Mutational analysis of a nanobody against a Paraburkholderia DUF3892 protein

The surface covered by the nanobody combined strands, a helix and adjoining loops of the target, a DUF3892 domain-containing protein from Paraburkholderia. It presented aromatic and aliphatic side chains alongside polar and charged ones. All structures and outcomes below were computed, and no affinity was measured.

Target sequence: MEDRWADYLIYEARFDATQTRIIRLRLAIDNGIAVDESGEYLRQDVVSAIKSGSTFATVFQDPGTGDWTFGHQVFLAAVNGVEYVKIGESASEKDDLGDTPSF

Starting nanobody sequence: QVQLQESGGGLVQAGGSLRLTCALSERISSFKALGWFRQPPGKEREFVASLLVALNSTHYTDSVKGRFTISRDNAENTLYLQMNSLKTEDTAVYYCAASRIPRGGILELYDYWGQGTQVTVSS

This is the structural model for those sequences.
Amino acid sequence: MEDRWADYLIYEARFDATQTRIIRLRLAIDNGIAVDESGEYLRQDVVSAIKSGSTFATVFQDPGTGDWTFGHQVFLAAVNGVEYVKIGESASEKDDLGDTPSF
Amino acid sequence: QVQLQESGGGLVQAGGSLRLTCALSERISSFKALGWFRQPPGKEREFVASLLVALNSTHYTDSVKGRFTISRDNAENTLYLQMNSLKTEDTAVYYCAASRIPRGGILELYDYWGQGTQVTVSS
């Protein structure tokens, strides 16, 4: 039985110049063998997938061992009527994926 | 019980086209991955194409990139494989497959399979 963190794993993110909005995400899946790269996706693809019931989490790769570790679950939150992609409690009007590496 | 049924196979000349159809007994949205695999004569079953349902993203084995297109029709509950510029090397039994978990091209990880449809490409 697989012990997965989420349906999709965000391992890198590209934000806009002001660091407030996700432009693109690099996602992977856990095949039970290795983290499998599934490509680059737009913010809207991820938002639509979350709304349809898919789960997302951030992950980090240890540069010394190559092992993957769980970061945070990802969810949608409204701030002043606008929907943002977040990993924690924040009233900021921005997307937030914490320390997820840029690309 | 989940059932997958392939159709559209047949005999075609090299350079020709075929479209394979896979009818699913459940809504496509109940799965998280769909795929096409093939078994050439005398060889093991191999990956052809996959589709991640929620992201609508596709992945192909190198030998079919640019020639084959995986797609779906949610309303008709159907997965397709459009095969263009067919080569004799594409001769195989083609299988559709599905999983309730996101999957790529590793066939052992798919849970539901069709019975296969024969594609024969003549020179």

Residues were numbered sequentially along each chain, without an antibody numbering scheme. In the starting model, the binder's CDR1 met target Asp7, CDR2 lay against Tyr8, Leu27, Tyr41 and Ala49, and CDR3 reached Glu2, Arg4, Asp7, Tyr8, Ile29 and Asn31. Each design was made by mutating the best binder so far, termed the parent, and was compared with it.

1. When p.Lys32Tyr/p.Leu55Met/p.Ser57Gly was introduced, the predicted complex was far weaker. In the parent, Lys32 of CDR1 formed a salt bridge with target Asp7, while in CDR2 Leu55 rested against target Tyr8, Leu27 and Tyr41, and Ser57 hydrogen-bonded to Tyr41. The mutant could not be placed reliably, and the loss could not be assigned to any one mutation. The starting binder remained the parent.

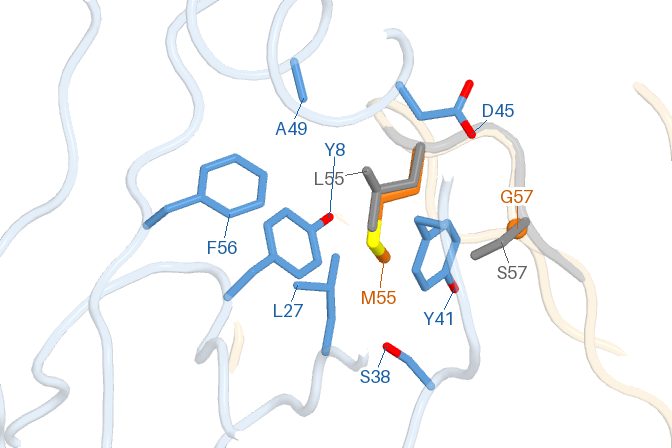
Mutations p.Leu55Met/p.Ser57Gly overlaid on the parent's pose near target Tyr8, Leu27 and Tyr41, with old side chains gray, new ones orange and target residues blue. Dashes in these pictures mark polar contacts in a single prediction; a bond that most other predictions lack is treated as absent in the text.

2. The predicted interface for p.Leu109Asn was worse than that of the parent. Leu109, in CDR3, had lain against target Asn31. Asparagine is similar in size but polar, and may have been a poorer packing partner, although the model was too uncertain to show its contacts. Leucine was retained.

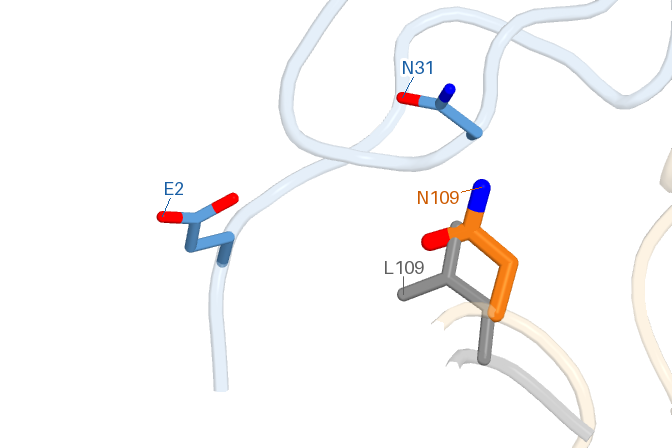
Mutation p.Leu109Asn with target Glu2 and Asn31.

3. Modeling suggested that p.Leu109Asp loosened binding relative to the parent. It replaced the same leucine beside target Asn31 with a carboxylate, and no dependable pose emerged. Since the neutral amide had also fared poorly, loss of nonpolar surface was a simpler explanation than charge alone. The parent was unchanged.

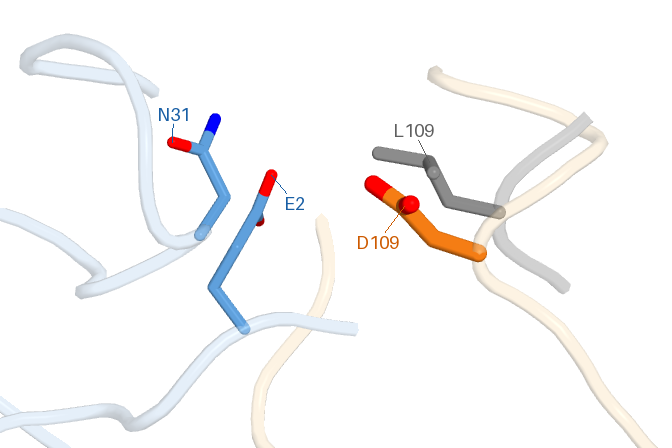
Mutation p.Leu109Asp with target Glu2 and Asn31.

4. The binder with p.Ala54His/p.Gly104Arg/p.Ile106Arg was predicted to outbind the parent by a wide margin. In CDR2, Ala54 had touched only target Ala49, whereas His54 also reached Ser52 and hydrogen-bonded to Ser54. In CDR3, Gly104 had grazed target Ile29, and Arg104 now lay against Ile29 and Glu37. Arg106 found no stable partner in place of isoleucine's marginal contact with target Asn31. Binder Leu55 also gained contact with Ala49. Broader coverage and added positive charge plausibly suited this acidic target, but the individual contributions were not separated here. All three mutations were carried forward.

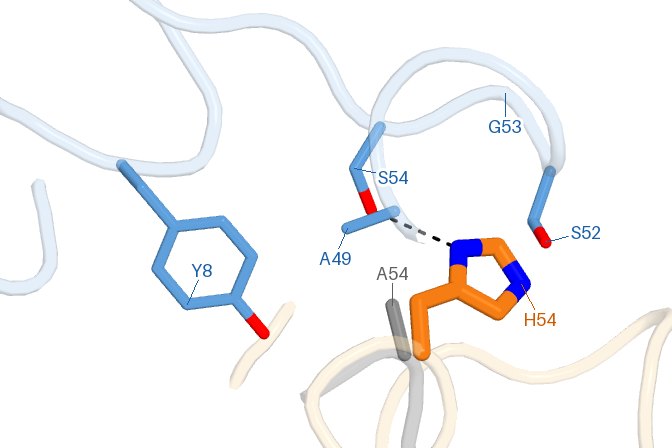
Mutation p.Ala54His with target Ala49, Ser52, Gly53 and Ser54.

5. With p.Arg103Asp, the complex was computed to be much weaker. Arg103 of CDR3, initially salt-bridged to target Glu2, only brushed Asn31 in this parent, so lost contacts hardly explained the result. The mutant had no reliable pose, but repulsion between the new carboxylate and the acidic target was a possible cause. The mutation was discarded.

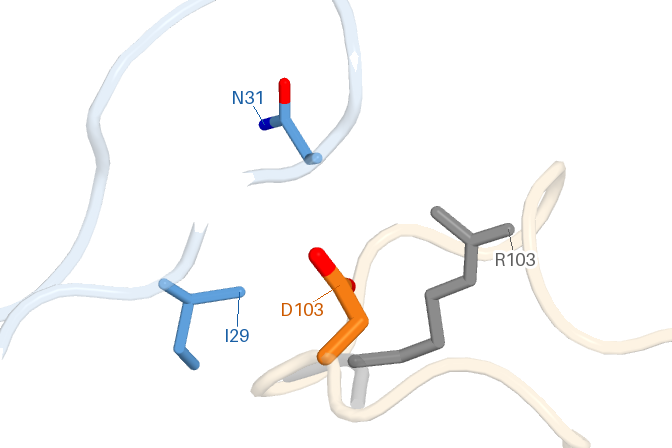
Mutation p.Arg103Asp overlaid on the parent's pose, with target Ile29 and Asn31.

6. For p.Ile101Arg, the modeled interface was better than the parent's. Ile101 of CDR3 had packed against target Arg4, and arginine preserved that contact while bringing two positive charges close together. The local contacts therefore did not account for the gain, which may have reflected the target's overall negative charge. This design became the parent.

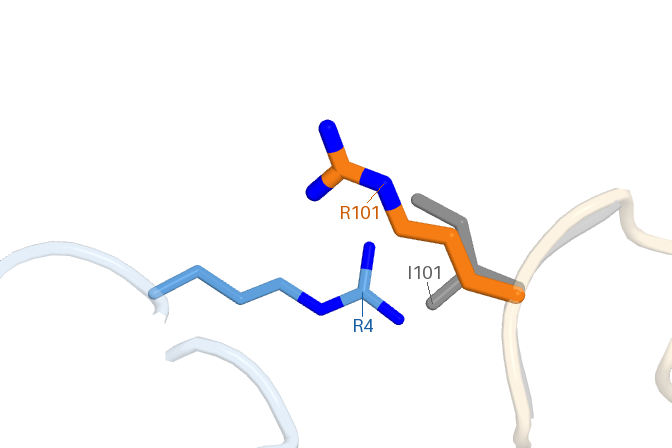
Mutation p.Ile101Arg with target Arg4.

7. The modeled complex indicated that p.Ser57Ile greatly loosened binding. Isoleucine still touched target Tyr41 and additionally reached Val35, but it could not reproduce serine's hydrogen bond to Tyr41. Nearby, binder Leu55 lost contact with target Leu27 and Tyr41. The bulkier, branched side chain appeared to have both removed a polar link and unseated its neighbor. Serine was kept.

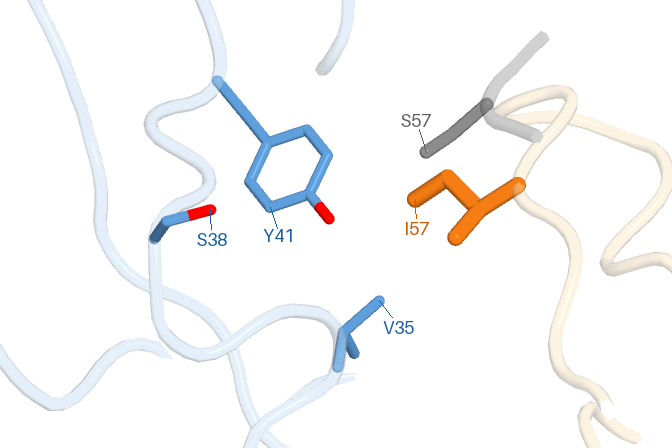
Mutation p.Ser57Ile with target Val35, Ser38 and Tyr41.

8. The binder carrying p.His54Ser was expected to underperform the parent severely. His54 had spanned target Ala49, Ser52 and Gly53 and hydrogen-bonded to Ser54. Serine retained the Ala49 contact and a hydrogen bond to that target serine, but reached neither Ser52 nor Gly53. The hydrogen bond alone thus seemed insufficient without the ring's coverage of the helix end. Histidine remained.

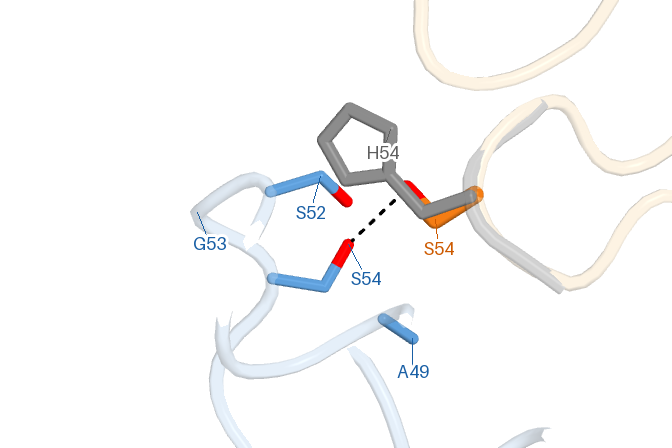
Mutation p.His54Ser with target Ala49, Ser52, Gly53 and Ser54.

9. Introducing p.Leu55Thr gave a far weaker predicted complex. Leu55 had sat among target Tyr8, Leu27, Tyr41, Asp45 and Ala49, in a largely hydrophobic site between strands and helix. The shorter, more polar threonine probably could not fill this space, although no trustworthy pose was available to confirm it. The parent was retained.

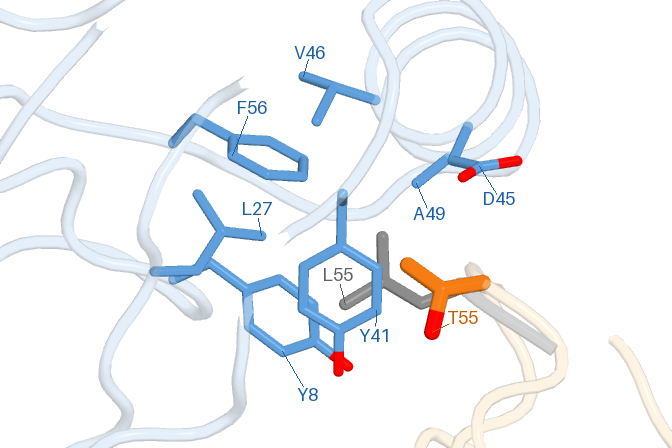
Mutation p.Leu55Thr overlaid on the parent's pose, with target Tyr8, Leu27, Tyr41, Asp45 and Ala49.

10. The computed interface for p.Lys32Leu was far poorer than that of the parent. Lys32 had both packed against target Asp7 and paired with its charge. Leucine offered nonpolar bulk but no counterpart to the carboxylate, and the binder's position became uncertain. This single mutation pointed to the salt bridge as an important anchor, and it was not adopted.

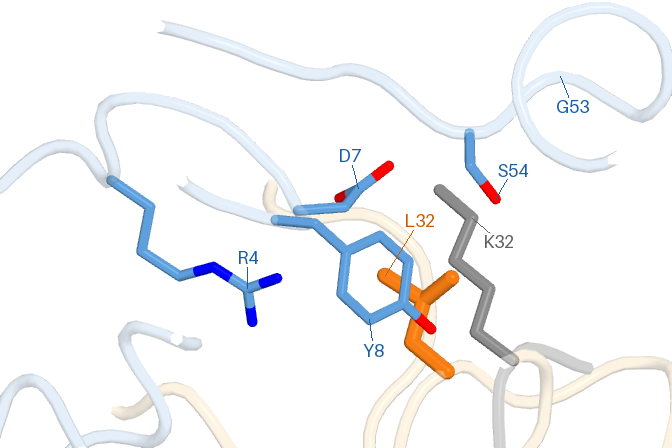
Mutation p.Lys32Leu with target Arg4, Asp7 and Tyr8.

11. According to the model, p.Arg103Thr tightened binding relative to the parent. Arg103 had only skimmed target Ile29 and Asn31, whereas threonine hydrogen-bonded to Glu37. Binder Arg104 gained packing and a backbone hydrogen bond with Glu37, Leu55 reached target Val46, and Arg101 moved away from target Arg4. A small, neutral hydrogen-bond donor apparently suited a position near Glu37, where aspartate would have been repelled. The mutation was carried forward.

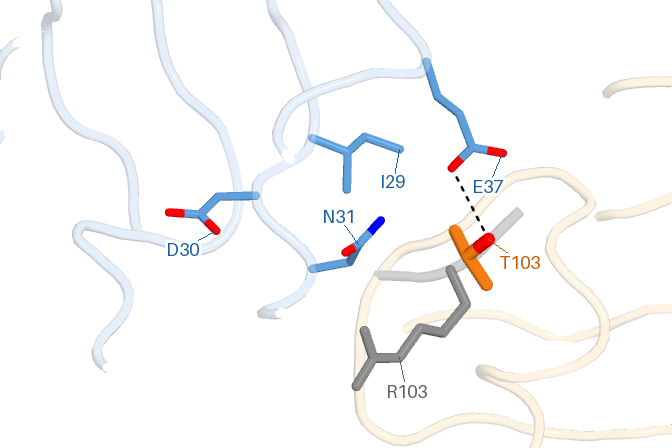
Mutation p.Arg103Thr with target Ile29, Asn31 and Glu37.

12. The binder with p.Arg106Gly was predicted to roughly match the parent. By this stage Arg106 formed a salt bridge with target Asp36 and lay against Glu37, and glycine made no lasting contact. Binder Arg104 gained packing on Ile29 but lost hydrogen bonds to Glu37 and the Ser38 backbone, while Leu55 left Val46. The salt bridge seemed dispensable, perhaps because it was exposed to solvent. With no clear gain, the parent kept Arg106.

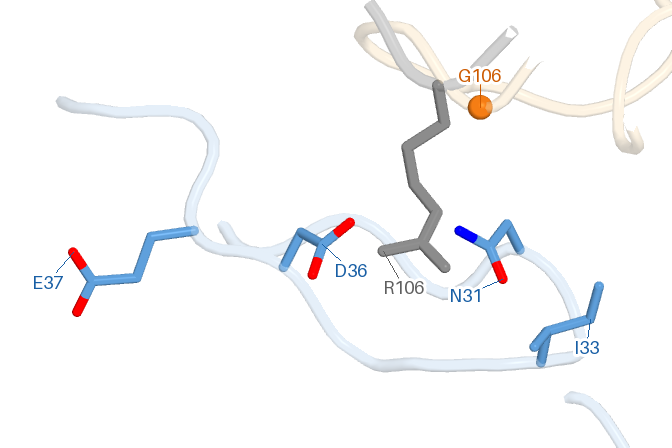
Mutation p.Arg106Gly with target Asp36 and Glu37.

13. When p.Gly105Pro was introduced, the modeled complex was tighter. The backbone of Gly105 in CDR3 had hydrogen-bonded to target Glu37, whereas proline had no persistent contact. Binder Arg104 exchanged its packing and backbone hydrogen bond with Glu37 for packing on Ile29 and Ser38, and Leu55 lost Val46. These exchanges did not obviously explain the gain, but proline may have stiffened the loop in a favorable shape. This design became the parent.

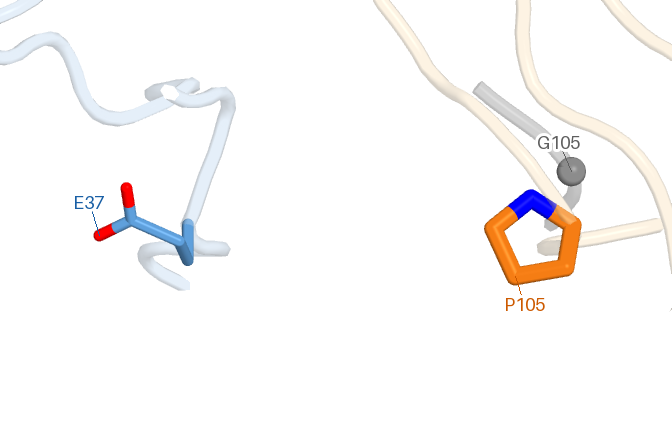
Mutation p.Gly105Pro with target Glu37.

14. The predicted interface for p.Leu109Pro fell far below the parent's. Leu109 had covered target Asn31 and Ile33, and proline engaged neither consistently. Binder Arg101 also lost a hydrogen bond to the Asn31 backbone, while His54 and Leu55 lost packing on target Ser54 and Asp45, respectively. As with asparagine and aspartate, removal of leucine's nonpolar reach was a likely cause, here possibly compounded by backbone distortion. The mutation was rejected.

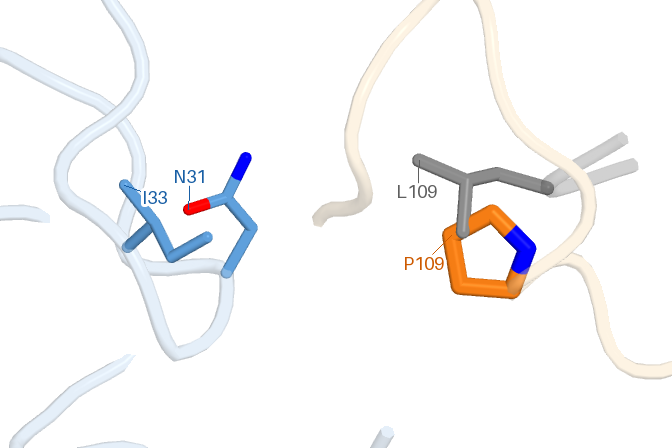
Mutation p.Leu109Pro with target Asn31 and Ile33.

15. Modeling indicated that p.Leu55Met substantially loosened binding. Methionine kept leucine's contacts with target Tyr8, Tyr41, Asp45 and Ala49 and added Val46 and Phe56, but lost Leu27. Binder Ser57 no longer hydrogen-bonded to Tyr41, and Arg104 shifted from target Ile29 and Ser38 to packing and hydrogen bonding with Glu37. The site therefore appeared to favor leucine's branched shape over the longer reach of another hydrophobic residue. Leucine was kept.

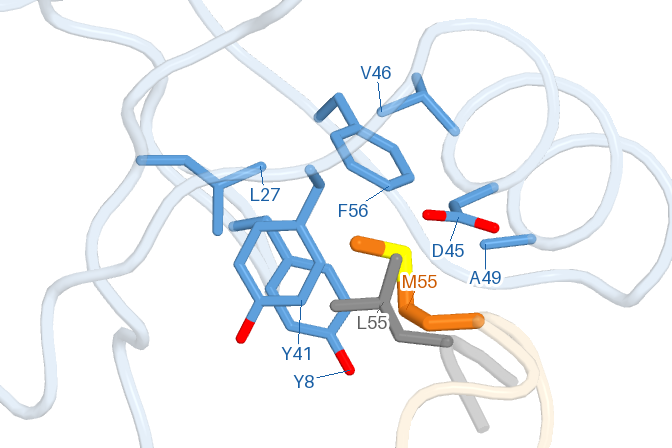
Mutation p.Leu55Met with target Tyr8, Leu27, Tyr41, Val46 and Phe56.

16. The binder bearing p.His54Leu was predicted to fall far short of the parent. His54 had covered target Ala49, Ser52, Gly53 and Ser54, hydrogen-bonding to the last. Leucine supplied bulk without a polar group, and its complex could not be modeled with confidence. Taken with the serine result, this suggested that the position needed both size and hydrogen bonding. The parent was unchanged.

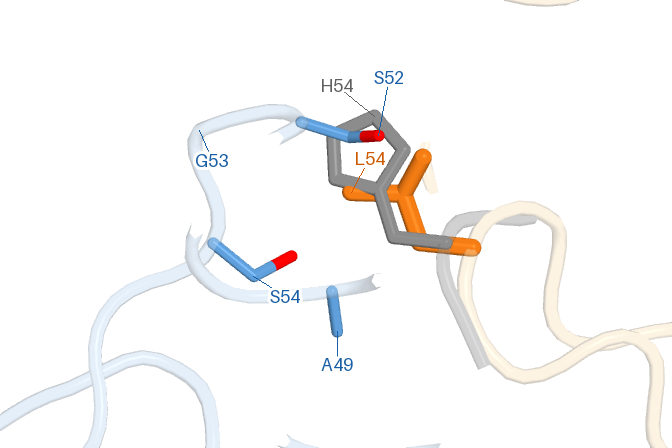
Mutation p.His54Leu with target Ala49, Ser52, Gly53 and Ser54.

17. When p.Leu55Thr was introduced into the current parent, the computed complex was much weaker. Leucine had still contacted target Tyr8, Leu27, Tyr41, Asp45 and Ala49, and threonine again yielded no reliable pose. The CDR3 changes made since design 9 apparently could not compensate for underfilling this site. The mutation was discarded.

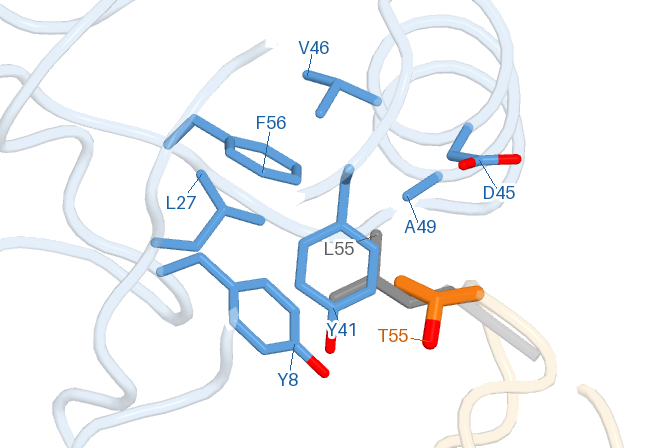
Mutation p.Leu55Thr overlaid on the parent's pose, with target Tyr8, Leu27, Tyr41 and Ala49.

18. For p.Lys32Val/p.Leu55Tyr/p.Ser57Asn, the predicted interface was far worse than the parent's. Valine removed the charge that had paired with target Asp7, albeit near the like-charged Arg4. Tyrosine put a large ring where leucine had fitted among target Tyr8, Leu27 and Tyr41, and asparagine enlarged the hydrogen-bond partner of Tyr41. The pose was uncertain and the effects were inseparable, although all three positions had proved sensitive to other single mutations. The parent was retained.

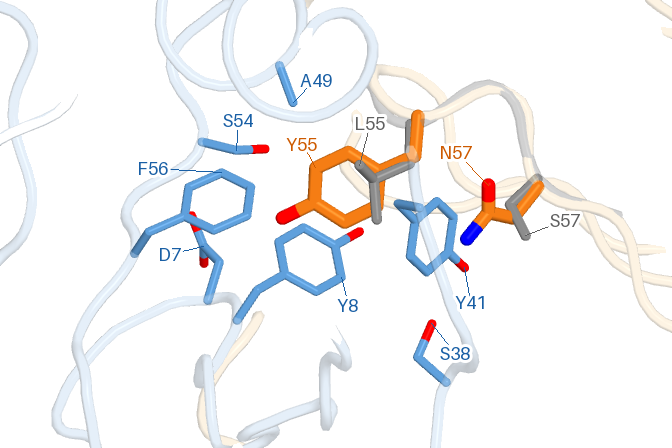
Mutations p.Leu55Tyr/p.Ser57Asn overlaid on the parent's pose, with target Tyr8, Ser38, Tyr41 and Phe56.

The best binder overall was design 13, which carried p.Ala54His/p.Ile101Arg/p.Arg103Thr/p.Gly104Arg/p.Gly105Pro/p.Ile106Arg. Its interface was modeled with confidence and was predicted to be far better than that of the starting nanobody.

Final nanobody sequence: QVQLQESGGGLVQAGGSLRLTCALSERISSFKALGWFRQPPGKEREFVASLLVHLNSTHYTDSVKGRFTISRDNAENTLYLQMNSLKTEDTAVYYCAASRRPTRPRLELYDYWGQGTQVTVSS

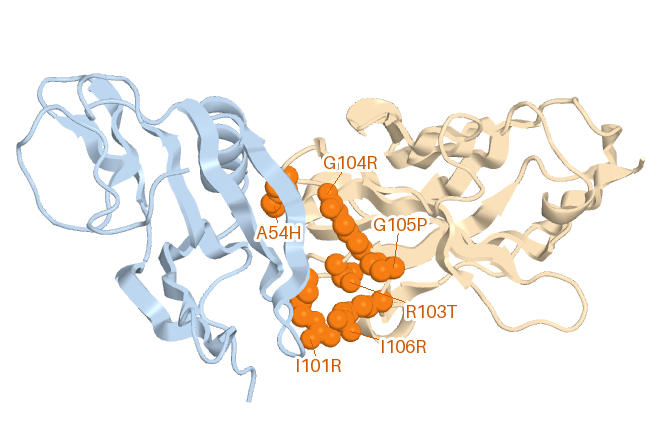
The whole final complex, with the target pale blue, the binder pale orange and side chains differing from the start shown as orange spheres.

For this target, the predictions favored an interface anchored by binder positions 32, 54, 55, 57 and 109. Position 32 called for a positive side chain to pair with target Asp7, and position 54 for histidine's combination of a ring and a hydrogen-bonding group against Ala49 and Ser52 to Ser54. Leucine was preferred at 55, among target Tyr8, Leu27 and Tyr41, as was a small hydroxyl at 57 to bond with Tyr41. Position 109 favored leucine's nonpolar surface against target Asn31 and Ile33.

Elsewhere in CDR3, the models favored arginine at 101, which ultimately bonded to the target's Asn31 backbone, neutral threonine at 103 and proline at 105. Binder Arg104 contacted target Ile29, Ser38 and Tyr41, and Pro102 contacted Asp7, Tyr8 and Ile29, but neither was tested alone. The salt bridge from position 106 to target Asp36 appeared optional. The predictions argued against aspartate at 103, polar residues or proline at 109, loss of the charge at 32, and changes to the size or shape of the side chains at 54, 55 and 57, even when these added hydrophobic contacts.